# Side-chain swaps in a minibinder against an Entamoeba RWD domain-containing protein

A phenylalanine marked one end of the binding site on the target, an RWD domain-containing protein from Entamoeba. It sat on a helical surface bordered by strands and an acidic loop. All structures and binding effects described here were computed, and none was measured.

Target sequence: MSVKKPRFAVLLEDCENGQHGNLTFVSYFLQNEDDTSLSNWNGEFLFKDGSSLSFTVKCPEQYPAEVPEVTFKKVPRCTSKIQFNRNTISPVCQICKDWLNIDYNKRNLDALFTLIHDNLK

Starting binder sequence: SADEKIRLLEEQGLDVGDEEIRKEIYQILARMYERLKEGAPQPNRSSRRRRFNRKKRRALRRLIRRLLRIFASEKDDEFRELLERVERDED

Structure prediction before any mutation:
């Protein structure tokens, strides 16, 4: 039985992953490094044509038991697995359910952005 | 203050004095710092991208130092040693 990582440790690893830049299609980082809650992030998806799309992330207190709130500057074209409430990904859509099915200790922002990216057109 | 920040972390379920938590956090912070020193180059080097990357690196260094100060204030151990190294390198 694996021990569940505390929220802070998961978010600190998210900082490490964002710094390392494992994903070539997305860049993300904390909005304010002075806020030790590590909850609020900025990012952008990078498209093949050289354009980009900015978003913000708000990680809830129950992260990673609950999915982060991702809000885009402009709603992108996507498959039906992503549904929006205004500019925010609906937490009940299929990619959010898929993310919650990932093993608890492997749930992170890299995994969420990979699921999103796989469903952007 | 450090005490206030420790209390806020503990309210979120992070026991700053727990040795297994301290070990995990130390390993993450140490890796983050070493990767900052290595400075992996990016293939796209627009001036906007370079300025953003410098700002991002400075901000992450500040975060690492702040967290090291919080964890080192709880106990005099490897966090103190890493903090001293981080502060020396900034000089």
């Amino acid at each position: 039985m694996s021990v569940k990582k505390p929220r802070f440790a998961v978010l600190l690893e998210d900082c490490e992953n964002g710094q390392h830049g494992n994903l070539t299609f997305v860049s993300y980082f904390l909005q304010n490094e002075d806020d030790t809650s590590l909850s609020n992030w900025n990012g952008e998806f990078l498209f093949k044509d050289g354009s980009s799309l900015s978003f913000t992330v708000k990680c809830p207190e129950q992260y990673p038991a609950e999915v982060p709130e991702v809000t885009f500057k402009k709603v992108p074209r996507c498959t039906s697995k992503i549904q929006f409430n205004r500019n925010t990904i609906s937490p009940v859509c299929q990619i959010c359910k898929d993310w919650l099915n990932i093993d608890y200790n492997k749930r992170n922002l890299d995994a969420l952005f990979t699921l999103i990216h796989d469903n952007l057109k | 203050s450090a005490d206030e920040k420790i209390r806020l972390l503990e309210e979120q379920g992070l026991d700053v004095g727990d040795e297994e938590i301290r070990k995990e956090i130390y390993q993450i912070l140490a890796r983050m710092y070493e990767r900052l020193k290595e400075g992996a180059p990016q293939p796209n080097r627009s001036s906007r991208r370079r300025r953003f990357n410098r700002k991002k690196r400075r901000a992450l260094r500040r975060l690492i130092r702040r967290l090291l100060r919080i964890f080192a204030s709880e106990k005099d151990d490897e966090f103190r040693e890493l903090l001293e190294r981080v502060e020396r390198d900034e000089d």

The 91-residue binder laid helix 2 along the target from F8 to H20, while helix 3 reached target F29 and the loop around E33. Each trial was compared with the reference, the best design up to that point.

## Trial 1: I25V and L36Y

The I25V and L36Y variant was predicted to bind less strongly than the reference. In binder helix 2, I25 had rested against target F8, A9 and L12, whereas the shorter valine only grazed F8 and L12. Binder Y36 kept little of the leucine's contact with target Q19. Either loss of packing could have been responsible, and neither swap was kept.

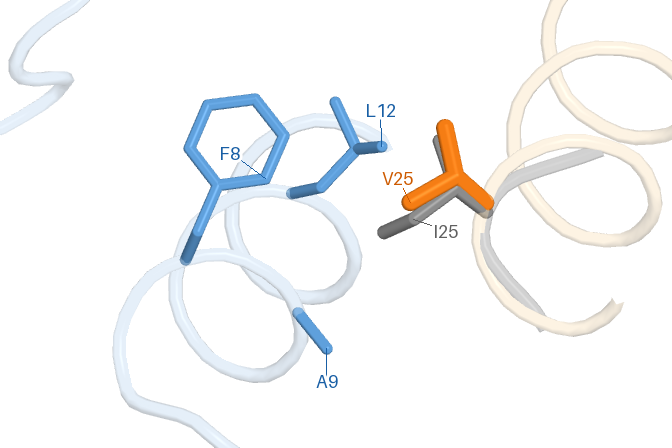
I25V beside target F8, A9 and L12, with the old side chain in gray, the new one in orange and target residues in blue. These views use one predicted model apiece and draw its polar contacts as dashes; the description keeps to bonds found in a majority of the models.

## Trial 2: A59S

The A59S variant showed essentially unchanged binding in the model. Alanine and serine at this helix 3 position both lay against target E33, and the added hydroxyl appeared to bring no benefit. Alanine was retained.

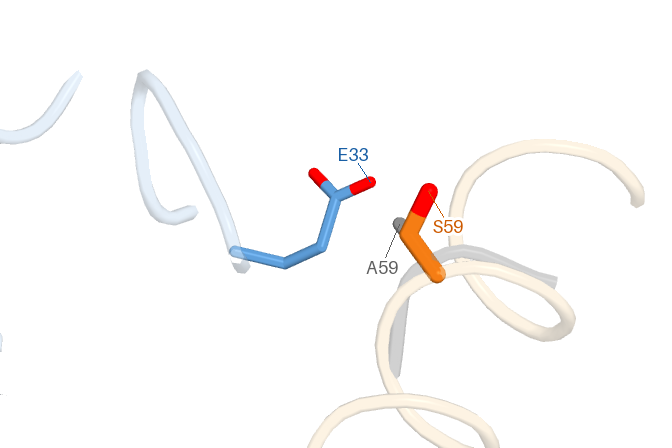
A59S beside target E33.

## Trial 3: M32Q and R35T

Predicted binding under M32Q and R35T was impaired. In binder helix 2, M32 had spanned target L12, C15 and E16. Glutamine still touched E16, but traded the nonpolar contacts for a hydrogen bond to the L12 backbone. Binder T35 stayed against target H20 without the arginine's salt bridge to E16. New contacts, including a salt bridge from binder R31 to target E13, evidently did not compensate. The pair was dropped, with each swap's share unresolved.

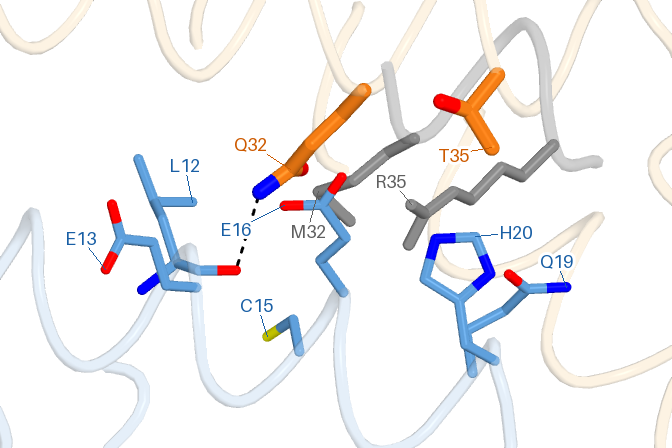
M32Q and R35T with target L12, E13, C15, E16, Q19 and H20.

## Trial 4: F71M

Compared with the reference, F71M produced looser computed binding and was discarded. Neither side chain at this helix 3 position touched the target consistently, so the contacts did not explain the result. The ring may have supported the binder's own fold.

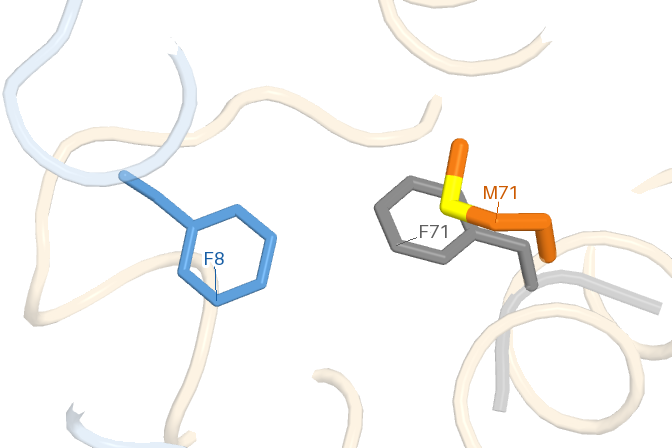
F71M shown with target F8.

## Trial 5: K56R

Under K56R, predicted binding was about the same. The lysine in binder helix 3 had contacted target F29 and hydrogen-bonded to the G18 backbone. Arginine kept only the F29 contact, suggesting that the hydrogen bond contributed little. The reference stood.

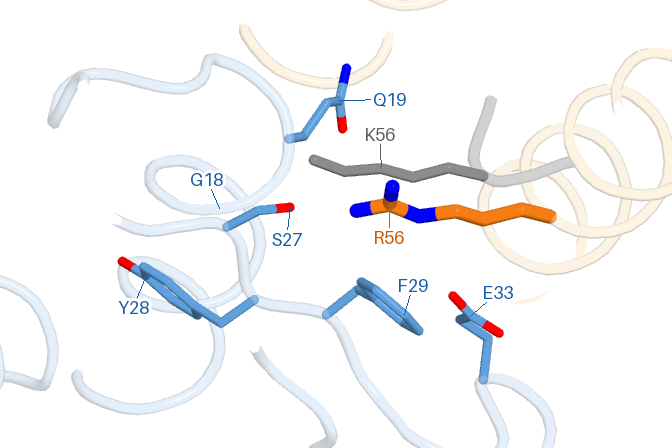
K56R near target G18, Q19 and F29.

## Trial 6: L9H

The L9H variant seemed, in the model, to bind about as strongly as the reference. In binder helix 1, histidine gave up the leucine's contact with target F8, but binder L8 and Q12 came against that ring and may have compensated. Binder Q12 also gained a hydrogen bond to the target S37 backbone, while binder M32 lost its links to target C15 and Q19. The swap was not adopted.

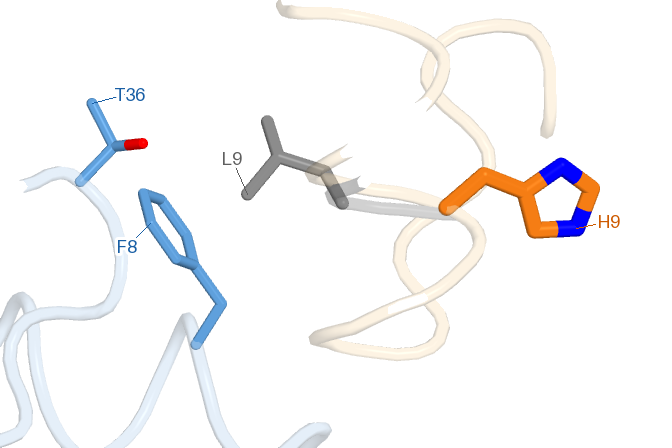
L9H near target F8 and T36.

## Trial 7: I25K

The I25K variant showed greatly reduced predicted binding and was rejected. Binder I25 had covered the nonpolar patch of target F8, A9 and L12, and with lysine the binder could not be placed reliably. The cost of burying a charge there was a plausible cause.

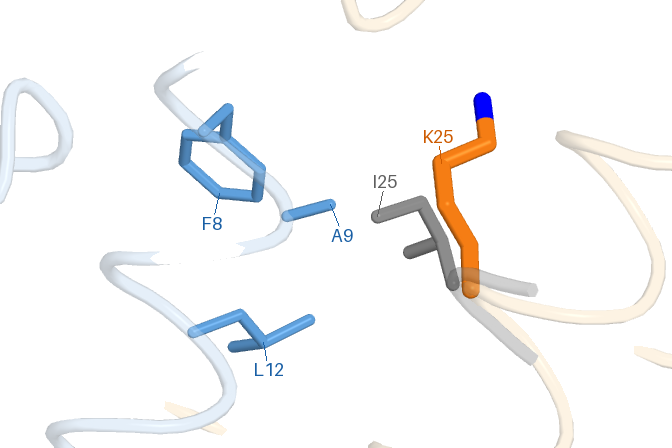
I25K with target F8, A9 and L12.

## Trial 8: K56V

Modelled binding under K56V was improved. Valine gave up the lysine's hydrogen bond to the target G18 backbone and nestled against Q19 and F29. Along helix 3, binder R49 gained a hydrogen bond to target S27, and binder F52 and A59 met target Y28 and F29, respectively, although binder M32 lost its links to target C15 and Q19. A compact nonpolar residue may have seated the helix on the strand better than lysine or arginine did. This variant became the reference.

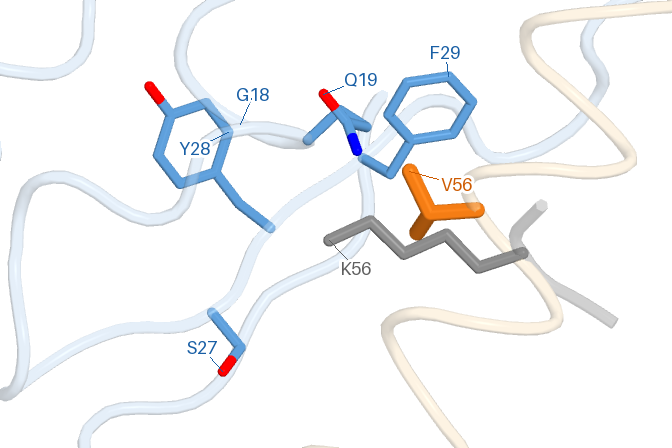
K56V with target G18, Q19, S27, Y28 and F29.

## Trial 9: I28V and L67H

Together, I28V and L67H produced much looser predicted binding. Binder I28 in helix 2 had contacted target A9, L12 and E13, and binder L67 in helix 3 had contacted target F8 and L12. The variant yielded no trustworthy arrangement of the complex. Shortening one side chain and making the other polar probably disrupted the hydrophobic cluster, though their effects could not be separated. Both were discarded.

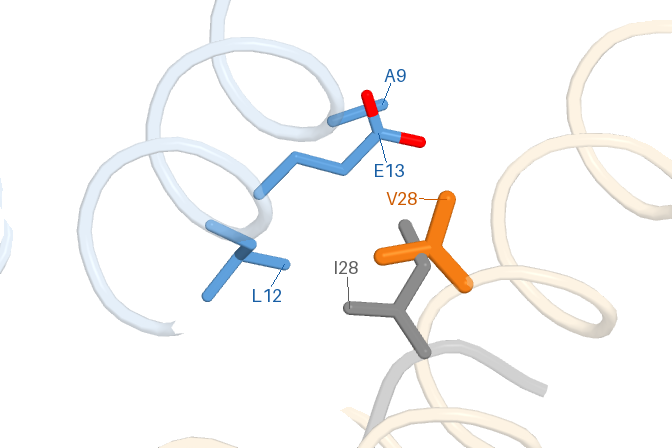
I28V with target A9, L12 and E13.

## Trial 10: L63Y

Under L63Y, computed binding was far worse. The leucine in binder helix 3 had touched target L38, whereas tyrosine lay against target F8 and L12 and the binder shifted. Binder I25 and I28 reached target P6 and K5, while helix 1 lost contacts with target R7, T36 and S37. The ring appeared too bulky for the earlier fit, and leucine was retained.

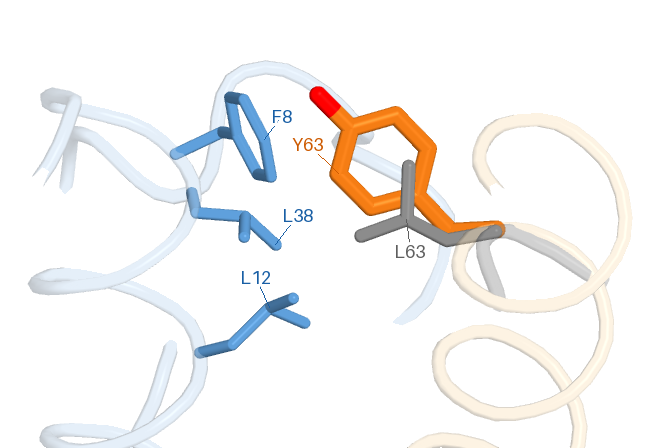
L63Y with target F8, L12 and L38, the old binder laid onto the new pose.

## Trial 11: L36I

The L36I variant was expected to bind about as strongly as the reference. Isoleucine in binder helix 2 lost the leucine's contact with target Q19, and the hydrogen bond from binder Q12 to target R7 also disappeared. Neither interaction seemed essential, and the reference stayed in place.

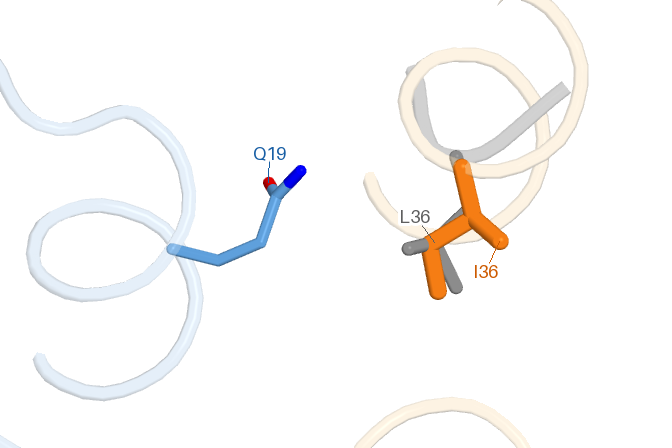
L36I near target Q19.

## Trial 12: Q12E and F52M

The Q12E and F52M variant showed sharply reduced binding in the model. In binder helix 1, Q12 had hydrogen-bonded to target R7 and touched S37, and glutamate formed a salt bridge with R7 instead. In helix 3, methionine met target F29 in place of the phenylalanine's partners, S27 and Y28. Binder R49 and A59 also lost contacts with that strand. A poorer fit there may have outweighed the salt bridge, but neither swap was tested alone or carried forward.

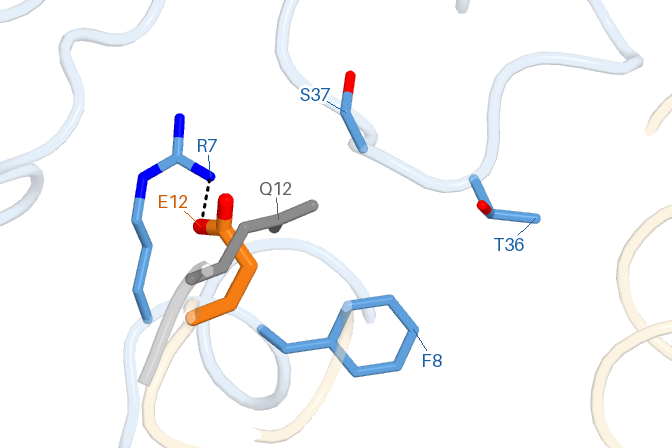
Q12E with target R7, F8, T36 and S37.

## Trial 13: L14W and L60Q

Predicted binding under L14W and L60Q was severely impaired. Tryptophan in the binder loop kept the leucine's contact with target F8 but lost P6. In helix 3, glutamine stayed against target Q19, left F29, and touched C15 while hydrogen-bonding to its backbone. Excess bulk in the loop or a partly buried amide could each have been costly. Both leucines were retained.

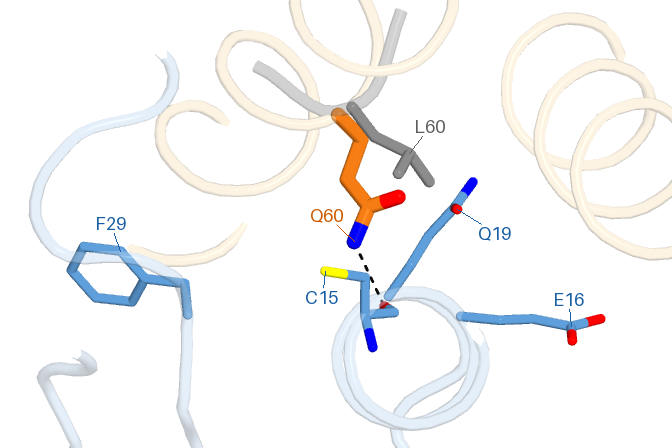
L60Q with target C15, E16, Q19 and F29.

## Trial 14: R35Y and L60I

Relative to the reference, R35Y and L60I produced tighter computed binding. Tyrosine in binder helix 2 exchanged the arginine's salt bridge with target E16 for packing against Q19 and H20. Isoleucine in helix 3 kept the leucine's partners, target Q19 and F29. Binder M32 regained its links to target C15 and Q19, and binder R48 reached target E44, though some other contacts lapsed. A closer fit around Q19 may have explained the gain, which could not be assigned to either swap. Both entered the reference.

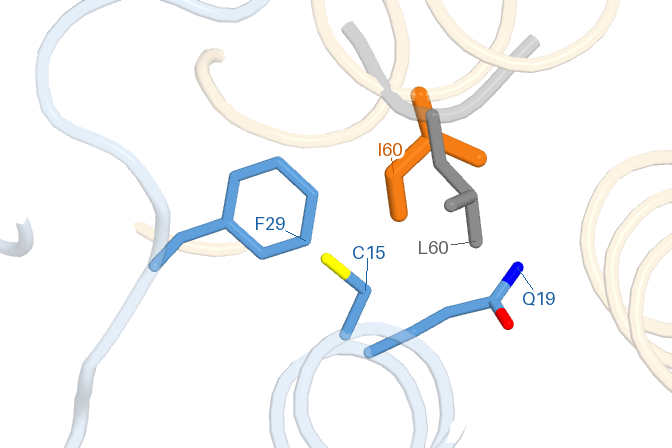
L60I with target C15, Q19 and F29.

## Trial 15: Y35T

Under Y35T, modelled binding was essentially unaffected. Threonine touched target Q19 and H20 as tyrosine had, so the aromatic ring appeared dispensable. This hinted that M32Q had been the costlier swap in trial 3, although the surrounding sequence differed. Tyrosine remained in the reference.

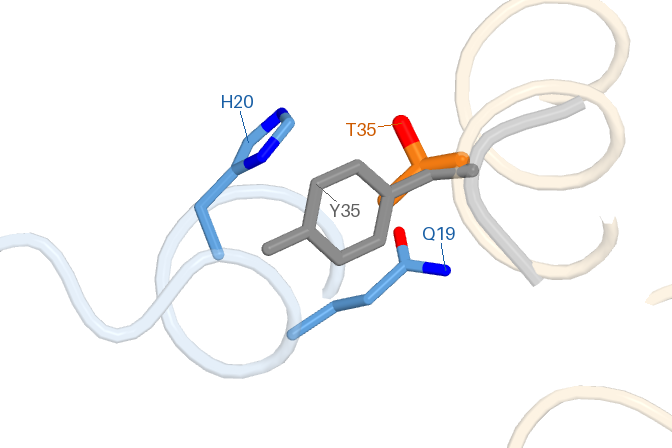
Y35T beside target Q19 and H20.

## Trial 16: I21L and V56R

The I21L and V56R variant was predicted to bind less strongly than the reference. Leucine in binder helix 2 reached target P6, where isoleucine had made no lasting contact. Arginine, like valine, lay against target F29, but binder R48 lost its packing against target E44, and binder R49 its hydrogen bond to target S27. Helix 3 gained contacts with target E33 and T36, suggesting that the long side chain had altered its seating. The pair was dropped.

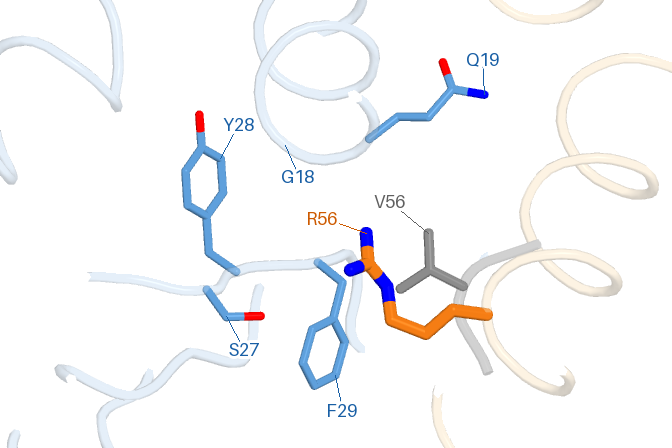
V56R with target G18, Q19, S27, Y28 and F29.

## Trial 17: Q12L and V56R

The Q12L and V56R variant showed reduced computed binding and was set aside. Leucine in binder helix 1 met target F8 and T36 instead of S37, while binder L9 lost its hold on F8 and T36. Arginine again kept target F29, and binder R48 again lost its packing against target E44. V56R was the likeliest common cause in this trial and the previous one, although it was isolated in neither.

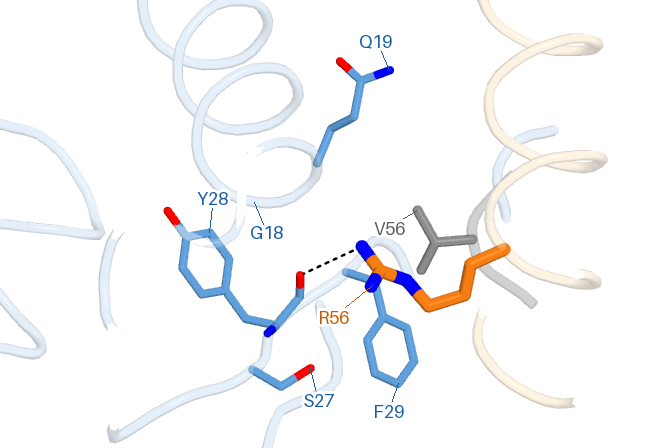
V56R near target Q19, S27, Y28 and F29.

## Trial 18: L36V

Predicted binding under L36V was preserved. Both side chains only brushed target Q19, consistent with a peripheral role for this helix 2 position. Binder V56 gained contact with target Q19, while binder R48 lost its packing against target E44. The reference was unchanged.

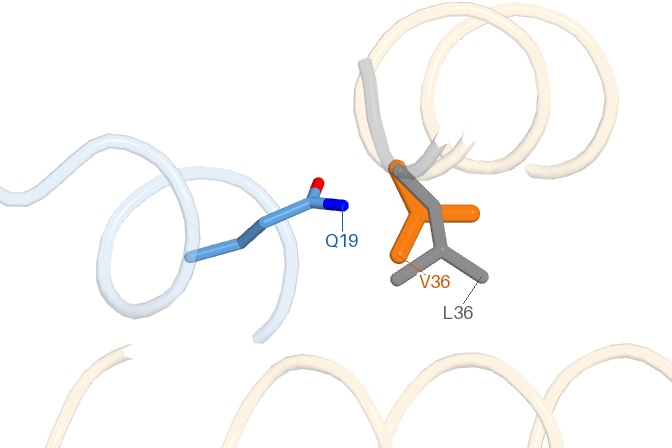
L36V near target Q19.

## The design with K56V, R35Y and L60I

The best design overall came from trial 14 and carried K56V, R35Y and L60I. It was predicted to bind better than the start, and its interface was modelled with confidence.

Final binder sequence: SADEKIRLLEEQGLDVGDEEIRKEIYQILARMYEYLKEGAPQPNRSSRRRRFNRKVRRAIRRLIRRLLRIFASEKDDEFRELLERVERDED

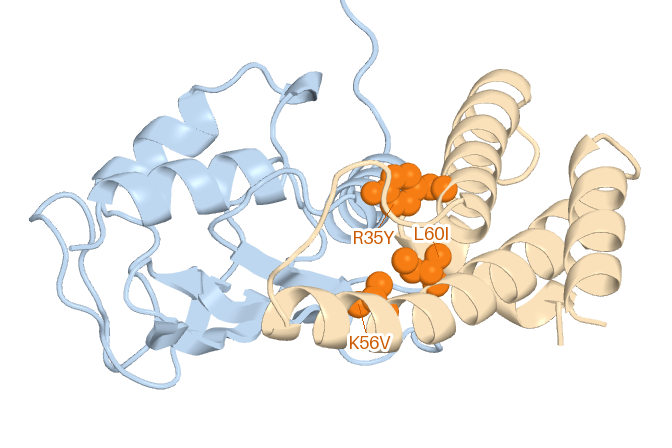
The final complex, with the target in pale blue, the binder in pale orange and the side chains changed by R35Y, K56V and L60I as orange spheres.

## What the predictions favored

Around target F8 and L12, the predictions favored closely fitted nonpolar side chains, supplied by binder L14, I25, I28, L29, M32 and L67, with L63 alongside at target C15. Lysine at binder position 25 and tyrosine at 63 were each very costly alone. Paired swaps that shortened, enlarged or added polarity to members of this group also fared worse.

At target F29, the predictions favored a compact valine at binder position 56 over long, positively charged residues. The best design flanked it with aliphatic I60 and with aromatic F52, which lay against target S27 and Y28. Methionine at 52 and glutamine at 60 appeared only in pairs that fared far worse.

Binder R31, R48, R62 and R66 met the target's acidic E16, E44, E33 and D34, and binder R49 hydrogen-bonded to target S27, though none of these arginines was varied. Binder positions 9, 35, 36 and 59 tolerated the single swaps tried. Overall, the predictions favored preserving nonpolar packing on both the target helix and the strand, and disfavored trading it for a new hydrogen bond or salt bridge.